The target was SoxR, a transcriptional regulator of sulfur oxidation from Alphaproteobacteria.

Target sequence: MGGYLALPDGQSLDHGEPQHTDRPAVEDALLPTSALCHEDLQTEARAAADFLKAMGHEGRLLMLYHLCERDCSVTELEKLILSRQAAVSQQLARLRHEKLVTTRREGNQIIYSLADERVREAVLLMQRMFRQPKF

Starting minibinder: MKTWAEQLLEEVEQFENADTESPEFDPEDVFFWLYDYAELLRAGLFTASPELRARLEKAKKRAERLDAEAKAQ

Structure prediction before any mutation:
Amino acid sequence: MGGYLALPDGQSLDHGEPQHTDRPAVEDALLPTSALCHEDLQTEARAAADFLKAMGHEGRLLMLYHLCERDCSVTELEKLILSRQAAVSQQLARLRHEKLVTTRREGNQIIYSLADERVREAVLLMQRMFRQPKF
Amino acid sequence: MKTWAEQLLEEVEQFENADTESPEFDPEDVFFWLYDYAELLRAGLFTASPELRARLEKAKKRAERLDAEAKAQ
């Protein structure tokens, strides 16, 4: 188990050592990040880049933020972001094509929802990263 | 910047001229954005000529048929 290294980068024992009895979150099994082949990383990077490109527009991101709070029709989204000049229907089509939202028909309306938890987590992360305190 | 009516006209014309047998044609997507424009028009968020409104309704019916045919296959 050489897992008792206590280096500052991970922990360290420069000199023999009182044992930090924390078993670090070191597992007995290797976590094989090195098992990912280059092709897998390229595929994952392409998917992530496409996801980021789909979100990389102020109007689309604002719509995703509102969809985190509740499902919306196109009219509801237009009223929420009307002052932003975006053509909401075109932006929603982009979000549908990139699979960031899903749709359902309710009577004579289309209701938009976030496609999955991945999208919600990403939007909430963006909000956390750029949230400004109010004074 | 295009008005809503100009954008609708452009998209309706693109659909009217589209190759619906192309593997890149997505009838469900066309159905959804046509439905959205119809909702915006009903809500009074923009206005369109009687001719454009009639073309929109015809396009919606055609897209609905194409979507249903695609799902039946």

All structures and binding outcomes here were computed, not measured.

## Mutant 1

In the starting binder, the first working design, Asp36 touched target Val74 and hydrogen-bonded to Tyr112; binder Lys60 had no steady contact. With D36A+K60L engineered in, the target was predicted to find the binder a far looser partner. No reliable complex emerged, plausibly because alanine could not replace the carboxylate.

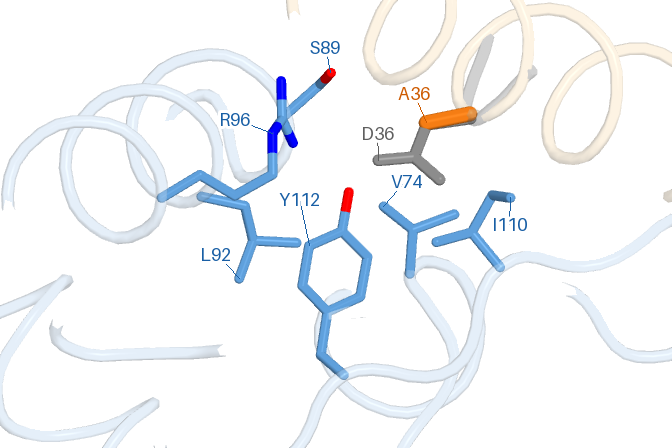
D36A overlaid on the earlier pose, with the old side chain gray, the new orange, and target residues, including Val74 and Tyr112, blue. These views use one predicted model apiece and draw its polar contacts as dashes; the description keeps to bonds found in a majority of the models.

## Mutant 2

F32R+L40V replaced Phe32, which lay against target Arg96, Thr103 and Ile110, and Leu40, which met target Val74. The model indicated severely impaired binding. The binder's placement became uncertain; its new arginine may have repelled target Arg96.

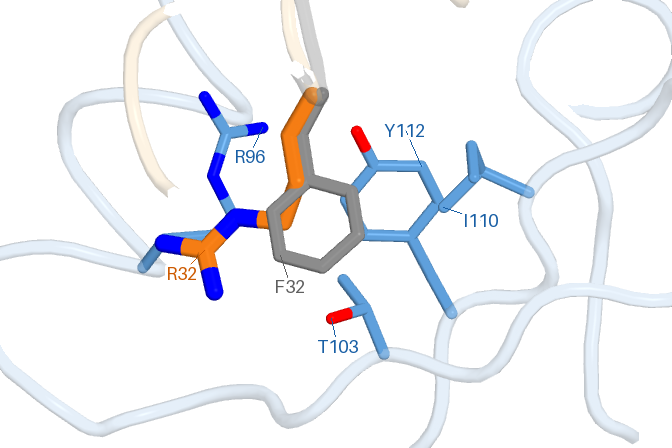
F32R overlaid on the earlier pose, near target Arg96 and Ile110.

## Mutant 3

F32R+A43G paired the same arginine with a change at Ala43, which grazed target Thr75. Grafting these onto the working design greatly loosened its predicted grip. Again no dependable complex formed, casting suspicion on the shared arginine, although glycine can also destabilize helices.

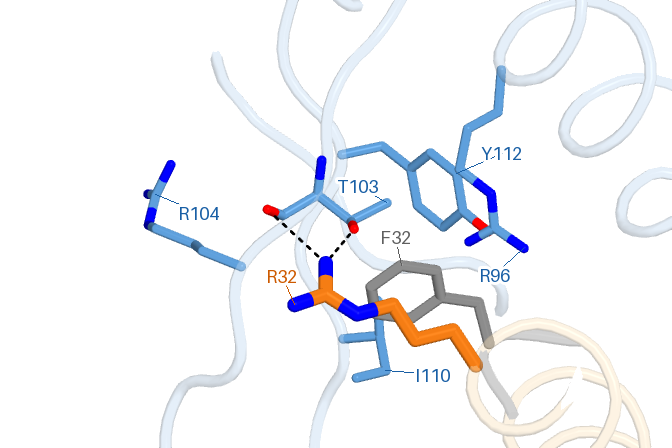
F32R with target Arg96, Thr103 and Ile110.

## Mutant 4

W4Y+L45R altered Trp4, which rested on target Glu78 and Val88, and loop residue Leu45, which touched target Thr75 and Glu78. In this binder, the pair boosted predicted binding and was carried forward. Tyr4 hydrogen-bonded to target Glu78 and the Gln85 backbone, while Arg45 formed a salt bridge with Glu78. That carboxylate probably preferred these polar partners to hydrophobic ones.

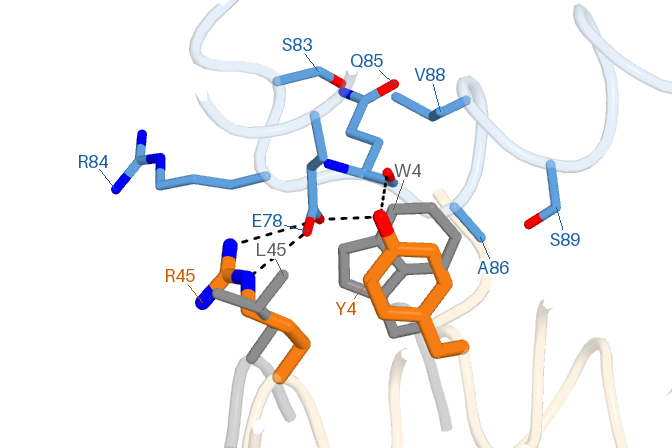
W4Y+L45R with target Glu78 and Gln85.

## Mutant 5

In helix 2, Trp33 grazed target Arg96, and Glu39 hydrogen-bonded to target Ser73, Thr75 and Gln109. Introducing W33L+E39Y was predicted to give the target a much looser partner. No convincing arrangement remained, perhaps because bulky tyrosine could not reproduce the glutamate's hydrogen bonds.

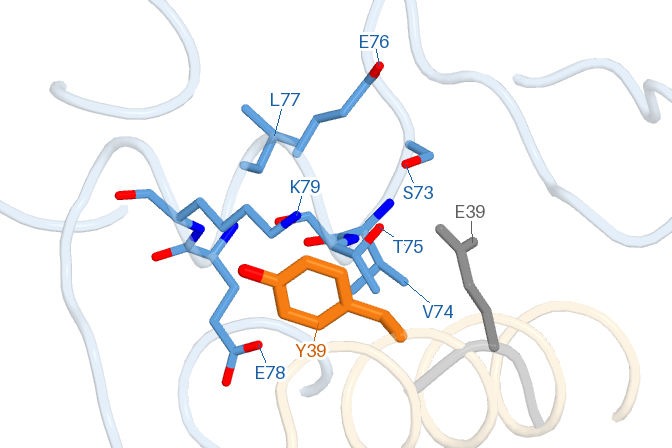
E39Y overlaid on the earlier pose, near target Ser73 and Thr75.

## Mutant 6

Y4R+Q7M changed helix 1, where Tyr4 hydrogen-bonded to target Glu78 and Gln85, and Gln7 to target Gln90. The model reported impaired binding. Arg4 paired with Glu78 and kept the Gln85 bond, but packed less extensively, while Met7 only brushed the target. The salt bridge apparently could not repay these losses.

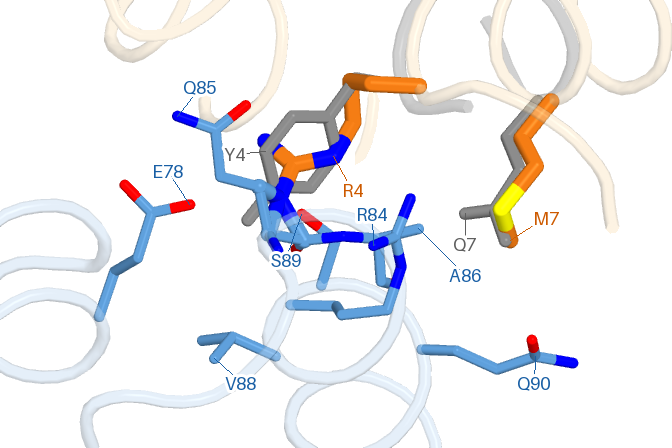
Y4R+Q7M with target Glu78, Gln85 and Gln90.

## Mutant 7

Binder Asp29 formed a salt bridge with target Arg96, while Tyr35 hydrogen-bonded to target Arg105 and lay against Asn108 and Ile110. Adding D29E+Y35I loosened the working design's modelled grip. Glu29 kept the bridge and Ile35 still packed, so the missing tyrosine hydrogen bond was a likely cost.

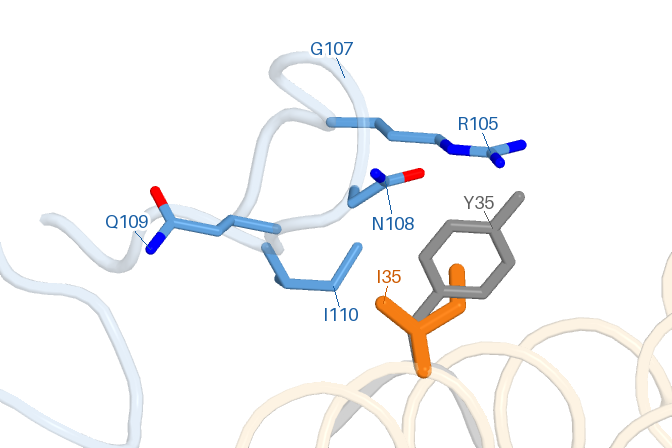
Y35I with target Arg105, Gln109 and Ile110.

## Mutant 8

Y35E+D36E replaced Tyr35, beside target Arg105, and Asp36, which in the working design engaged target Arg96 as well as Val74 and Tyr112. The substitutions sharply reduced predicted binding. No clear binding mode survived; the lost ring, the longer acid or both may have been responsible.

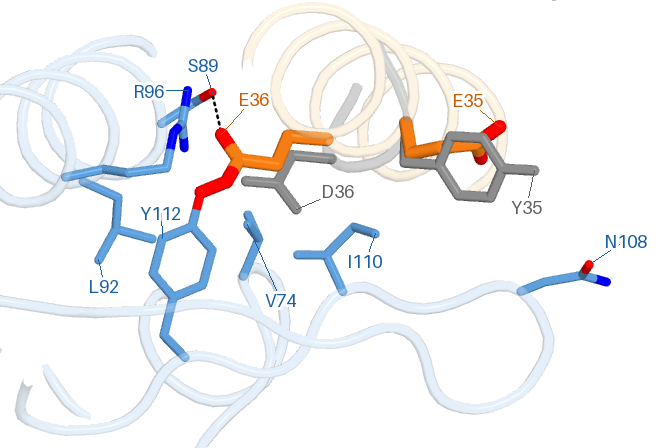
Y35E+D36E with target Arg96, Ile110 and Tyr112.

## Mutant 9

Binder Arg45 and Glu64, the latter in helix 3, formed salt bridges with target Glu78 and Arg105, respectively. With R45H+E64H, the binder was expected to be a far looser partner. It could not be placed reliably, and histidine, mostly neutral at physiological pH, probably sustained neither bridge.

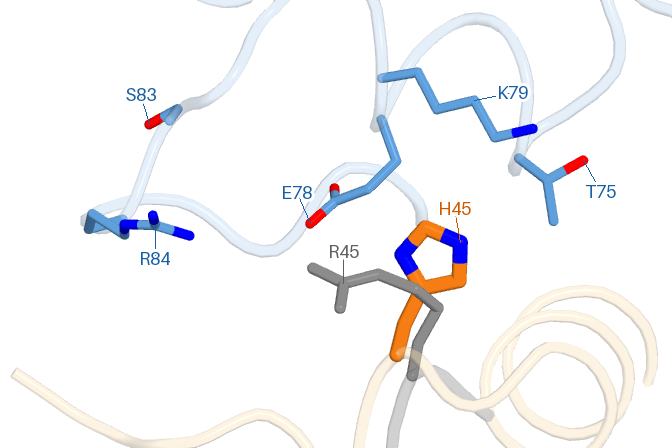
R45H with target Thr75 and Glu78.

## Mutant 10

E39H+L40R replaced the hydrogen-bonding Glu39 and its neighbour Leu40, both against target Val74 and Thr75. Modelling indicated greatly impaired binding. The complex was left undefined, possibly because a hydrogen-bond network was lost just as charge arrived beside nonpolar Val74.

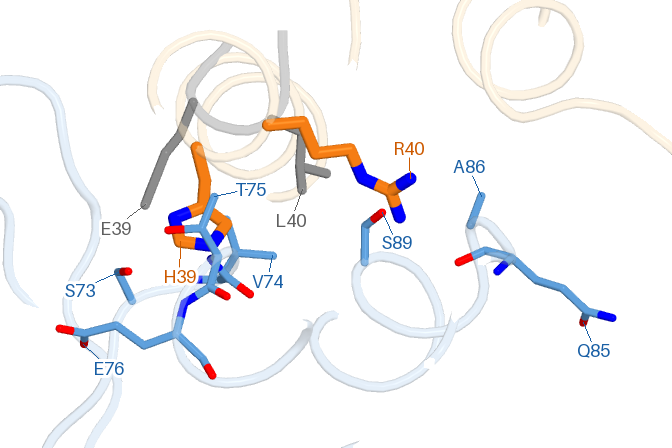
E39H+L40R overlaid on the earlier pose, near target Ser73, Val74 and Thr75.

## Mutant 11

K2L+D36M changed Lys2, which skimmed target Ala86, and Asp36, the partner of target Arg96 and Tyr112. Grafting in the pair weakened the predicted grip. Met36 settled against target Val74, Ser89 and Leu92, but this packing seemingly fell short of replacing the aspartate's polar bonds.

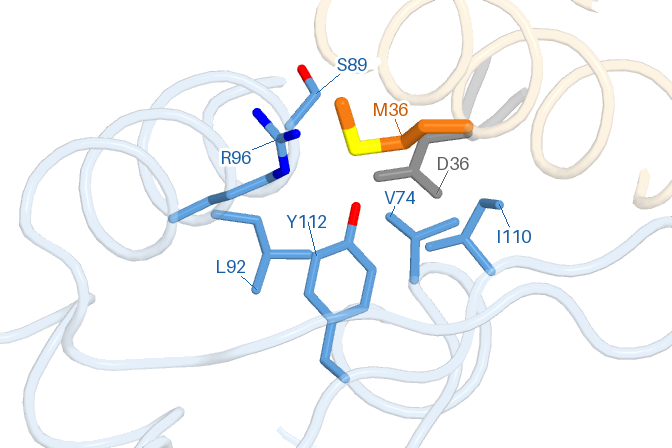
D36M with target Val74, Ser89 and Leu92.

## Mutant 12

Binder Asp29 paired with target Arg96, and Arg42 hydrogen-bonded to the target's Asn108 backbone. In this binder, D29I+R42Y strongly reduced computed binding. Neither new residue held a steady contact, and Asp36 lost its bridge to Arg96, suggesting that helix 2 had lost anchors at both ends.

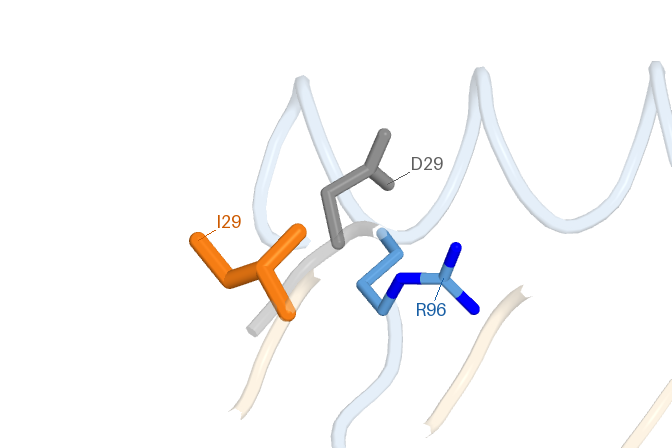
D29I with target Arg96.

## Mutant 13

Q7L+F32I replaced Gln7, hydrogen-bonded to target Gln90, and Phe32, seated on target Arg96, Thr103 and Ile110. The target was predicted to find this mutant a far tighter partner, and it became the working design. Leu7 leaned on Gln90, and Ile32 kept the ring's partners. Binder Glu39 gained a bond to the target's Thr75 backbone, though Asp36 lost its salt bridge. Smaller isoleucine may have seated helix 2 better, but neither substitution was tested alone.

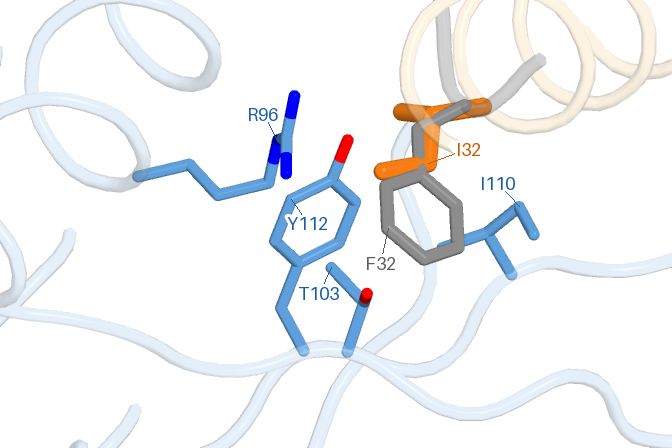
F32I with target Arg96, Thr103 and Ile110.

## Mutant 14

D29E+R45L altered the binder's salt-bridge partners for target Arg96 and Glu78. The model returned severely impaired binding. Glu29 preserved its bridge, whereas Leu45 merely rested on target Thr75 and Glu78. Losing that charge pair probably mattered, although D29E could have contributed.

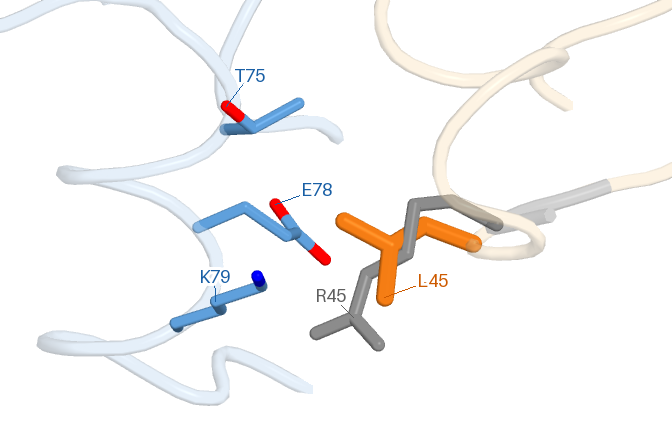
R45L with target Thr75 and Glu78.

## Mutant 15

Binder Phe31 lay against target Arg105, while Trp33 now lacked any steady contact. Grafting F31L+W33T onto the working design improved its predicted grip, and both substitutions were kept. Leu31 only grazed Arg105, but Thr33 hydrogen-bonded to target Arg96, a plausible source of the gain.

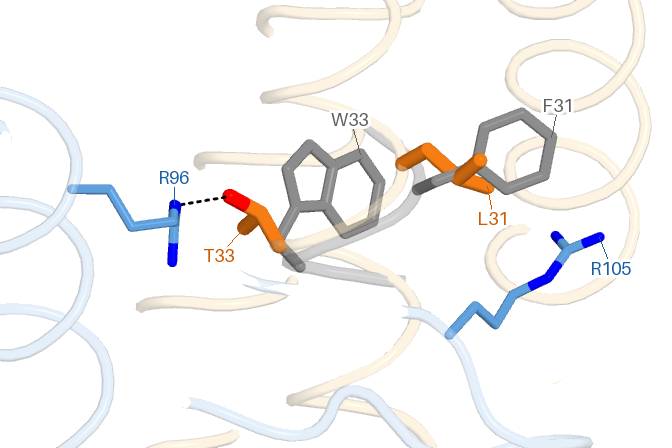
F31L+W33T with target Arg96 and Arg105.

## Mutant 16

D36T+L40T replaced Asp36, against target Val74 and Tyr112, and Leu40, against target Val74 and Glu78. Together they greatly reduced modelled binding. Thr36 kept the Tyr112 hydrogen bond, but Thr40 missed Glu78, and binder Thr33 lost its bond to target Arg96. Thinner packing and the missing negative charge may both have hurt.

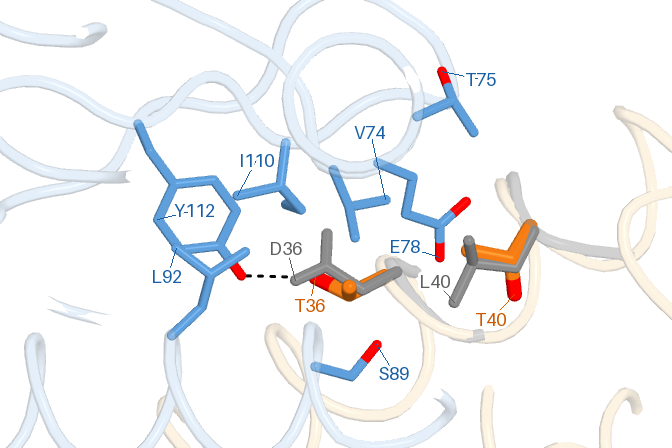
D36T+L40T with target Val74, Glu78 and Tyr112.

## Mutant 17

Binder Leu31 skimmed target Arg105, and Leu40 touched target Val74 and Glu78. Engineering in L31I+L40D made the binder a much looser predicted partner. No trustworthy complex resulted; aspartate was probably ill suited to lie between a nonpolar side chain and another acid.

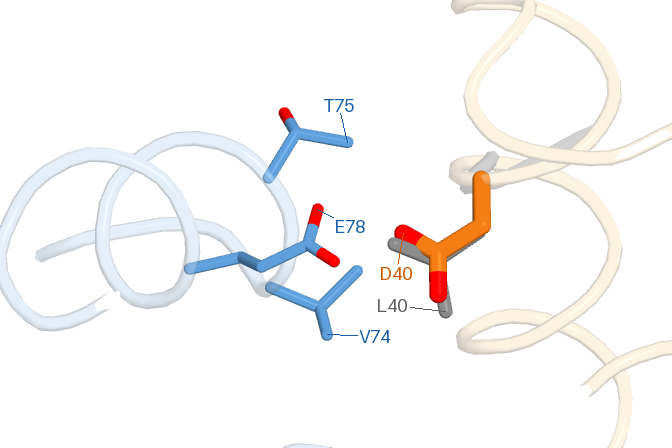
L40D overlaid on the earlier pose, near target Val74 and Glu78.

## Mutant 18

Y35R+R42T replaced the binder's hydrogen-bond partners for target Arg105 and Asn108. The model showed impaired binding. Arg35 still packed but brought positive charge close to Arg105, and Thr42 made no lasting contact. Repulsion and lost hydrogen bonds were both likely costs.

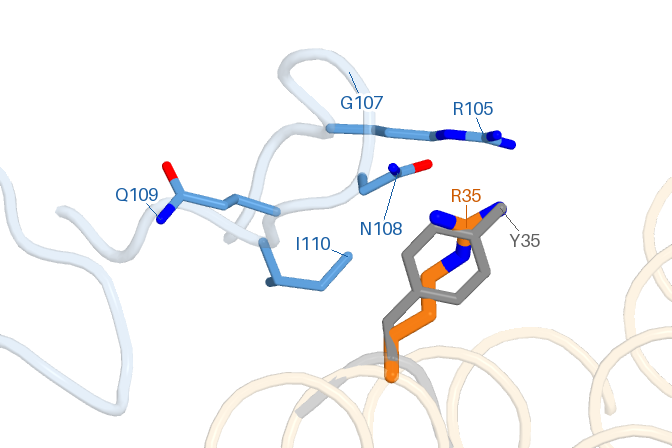
Y35R with target Arg105 and Ile110.

## Mutant 19

L31F+R45G changed Leu31, lightly touching target Arg105, and Arg45, paired with target Glu78. Adding them greatly loosened the working design's computed grip. Phe31 made only glancing contacts and Gly45 no steady ones, while binder Tyr35 and Glu39 lost bonds to target Arg105 and Ser73, respectively. The result again suggested that Arg45 helped hold the interface in place.

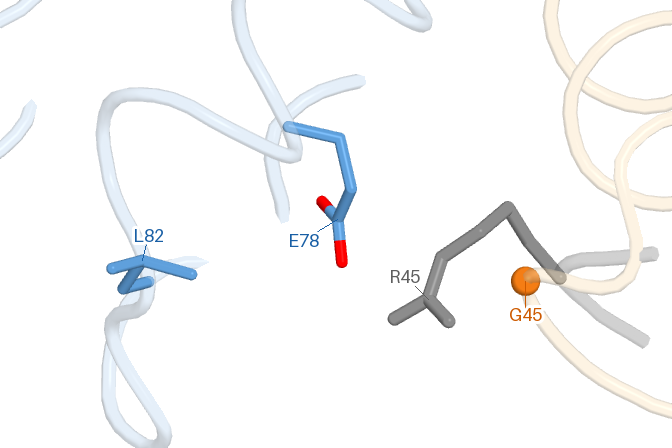
R45G with target Glu78 and Leu82.

## The final design

The best design was mutant 15, carrying W4Y+Q7L+F31L+F32I+W33T+L45R. Its interface was confidently modelled, and it was predicted to bind far better than the start.

Final sequence: MKTYAELLLEEVEQFENADTESPEFDPEDVLITLYDYAELLRAGRFTASPELRARLEKAKKRAERLDAEAKAQ

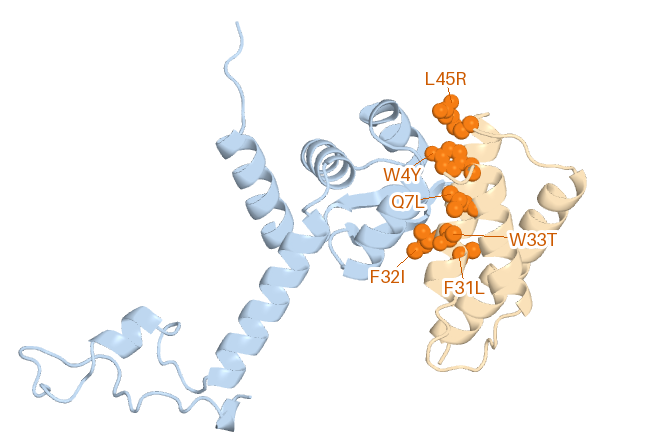
The final complex, with the target pale blue, the binder pale orange and side chains differing from the start as orange spheres.

The predictions favored an interface carried mainly by binder helix 2. Its polar positions suited Asp29 and Thr33 for target Arg96, Asp36 for target Tyr112, Glu39 for target Ser73, Thr75 and Gln109, and Arg42 for target Asn108. Packing suited aliphatic residues at binder positions 32 and 40, against target Ile110 and Val74, and a tyrosine at 35 that could also hydrogen-bond to target Arg105. Outside that helix, the favored design met target Glu78 with a hydrogen-bonding aromatic at 4 and arginine at 45, and target Arg105 with an acid at 64.

Because substitutions came in pairs, individual preferences remained inferences. The predictions disfavored mutants that put arginine at binder position 32 or 35 beside the target's own arginines, made position 40 smaller, polar or charged, or replaced binder Asp36, Glu39 or Arg45.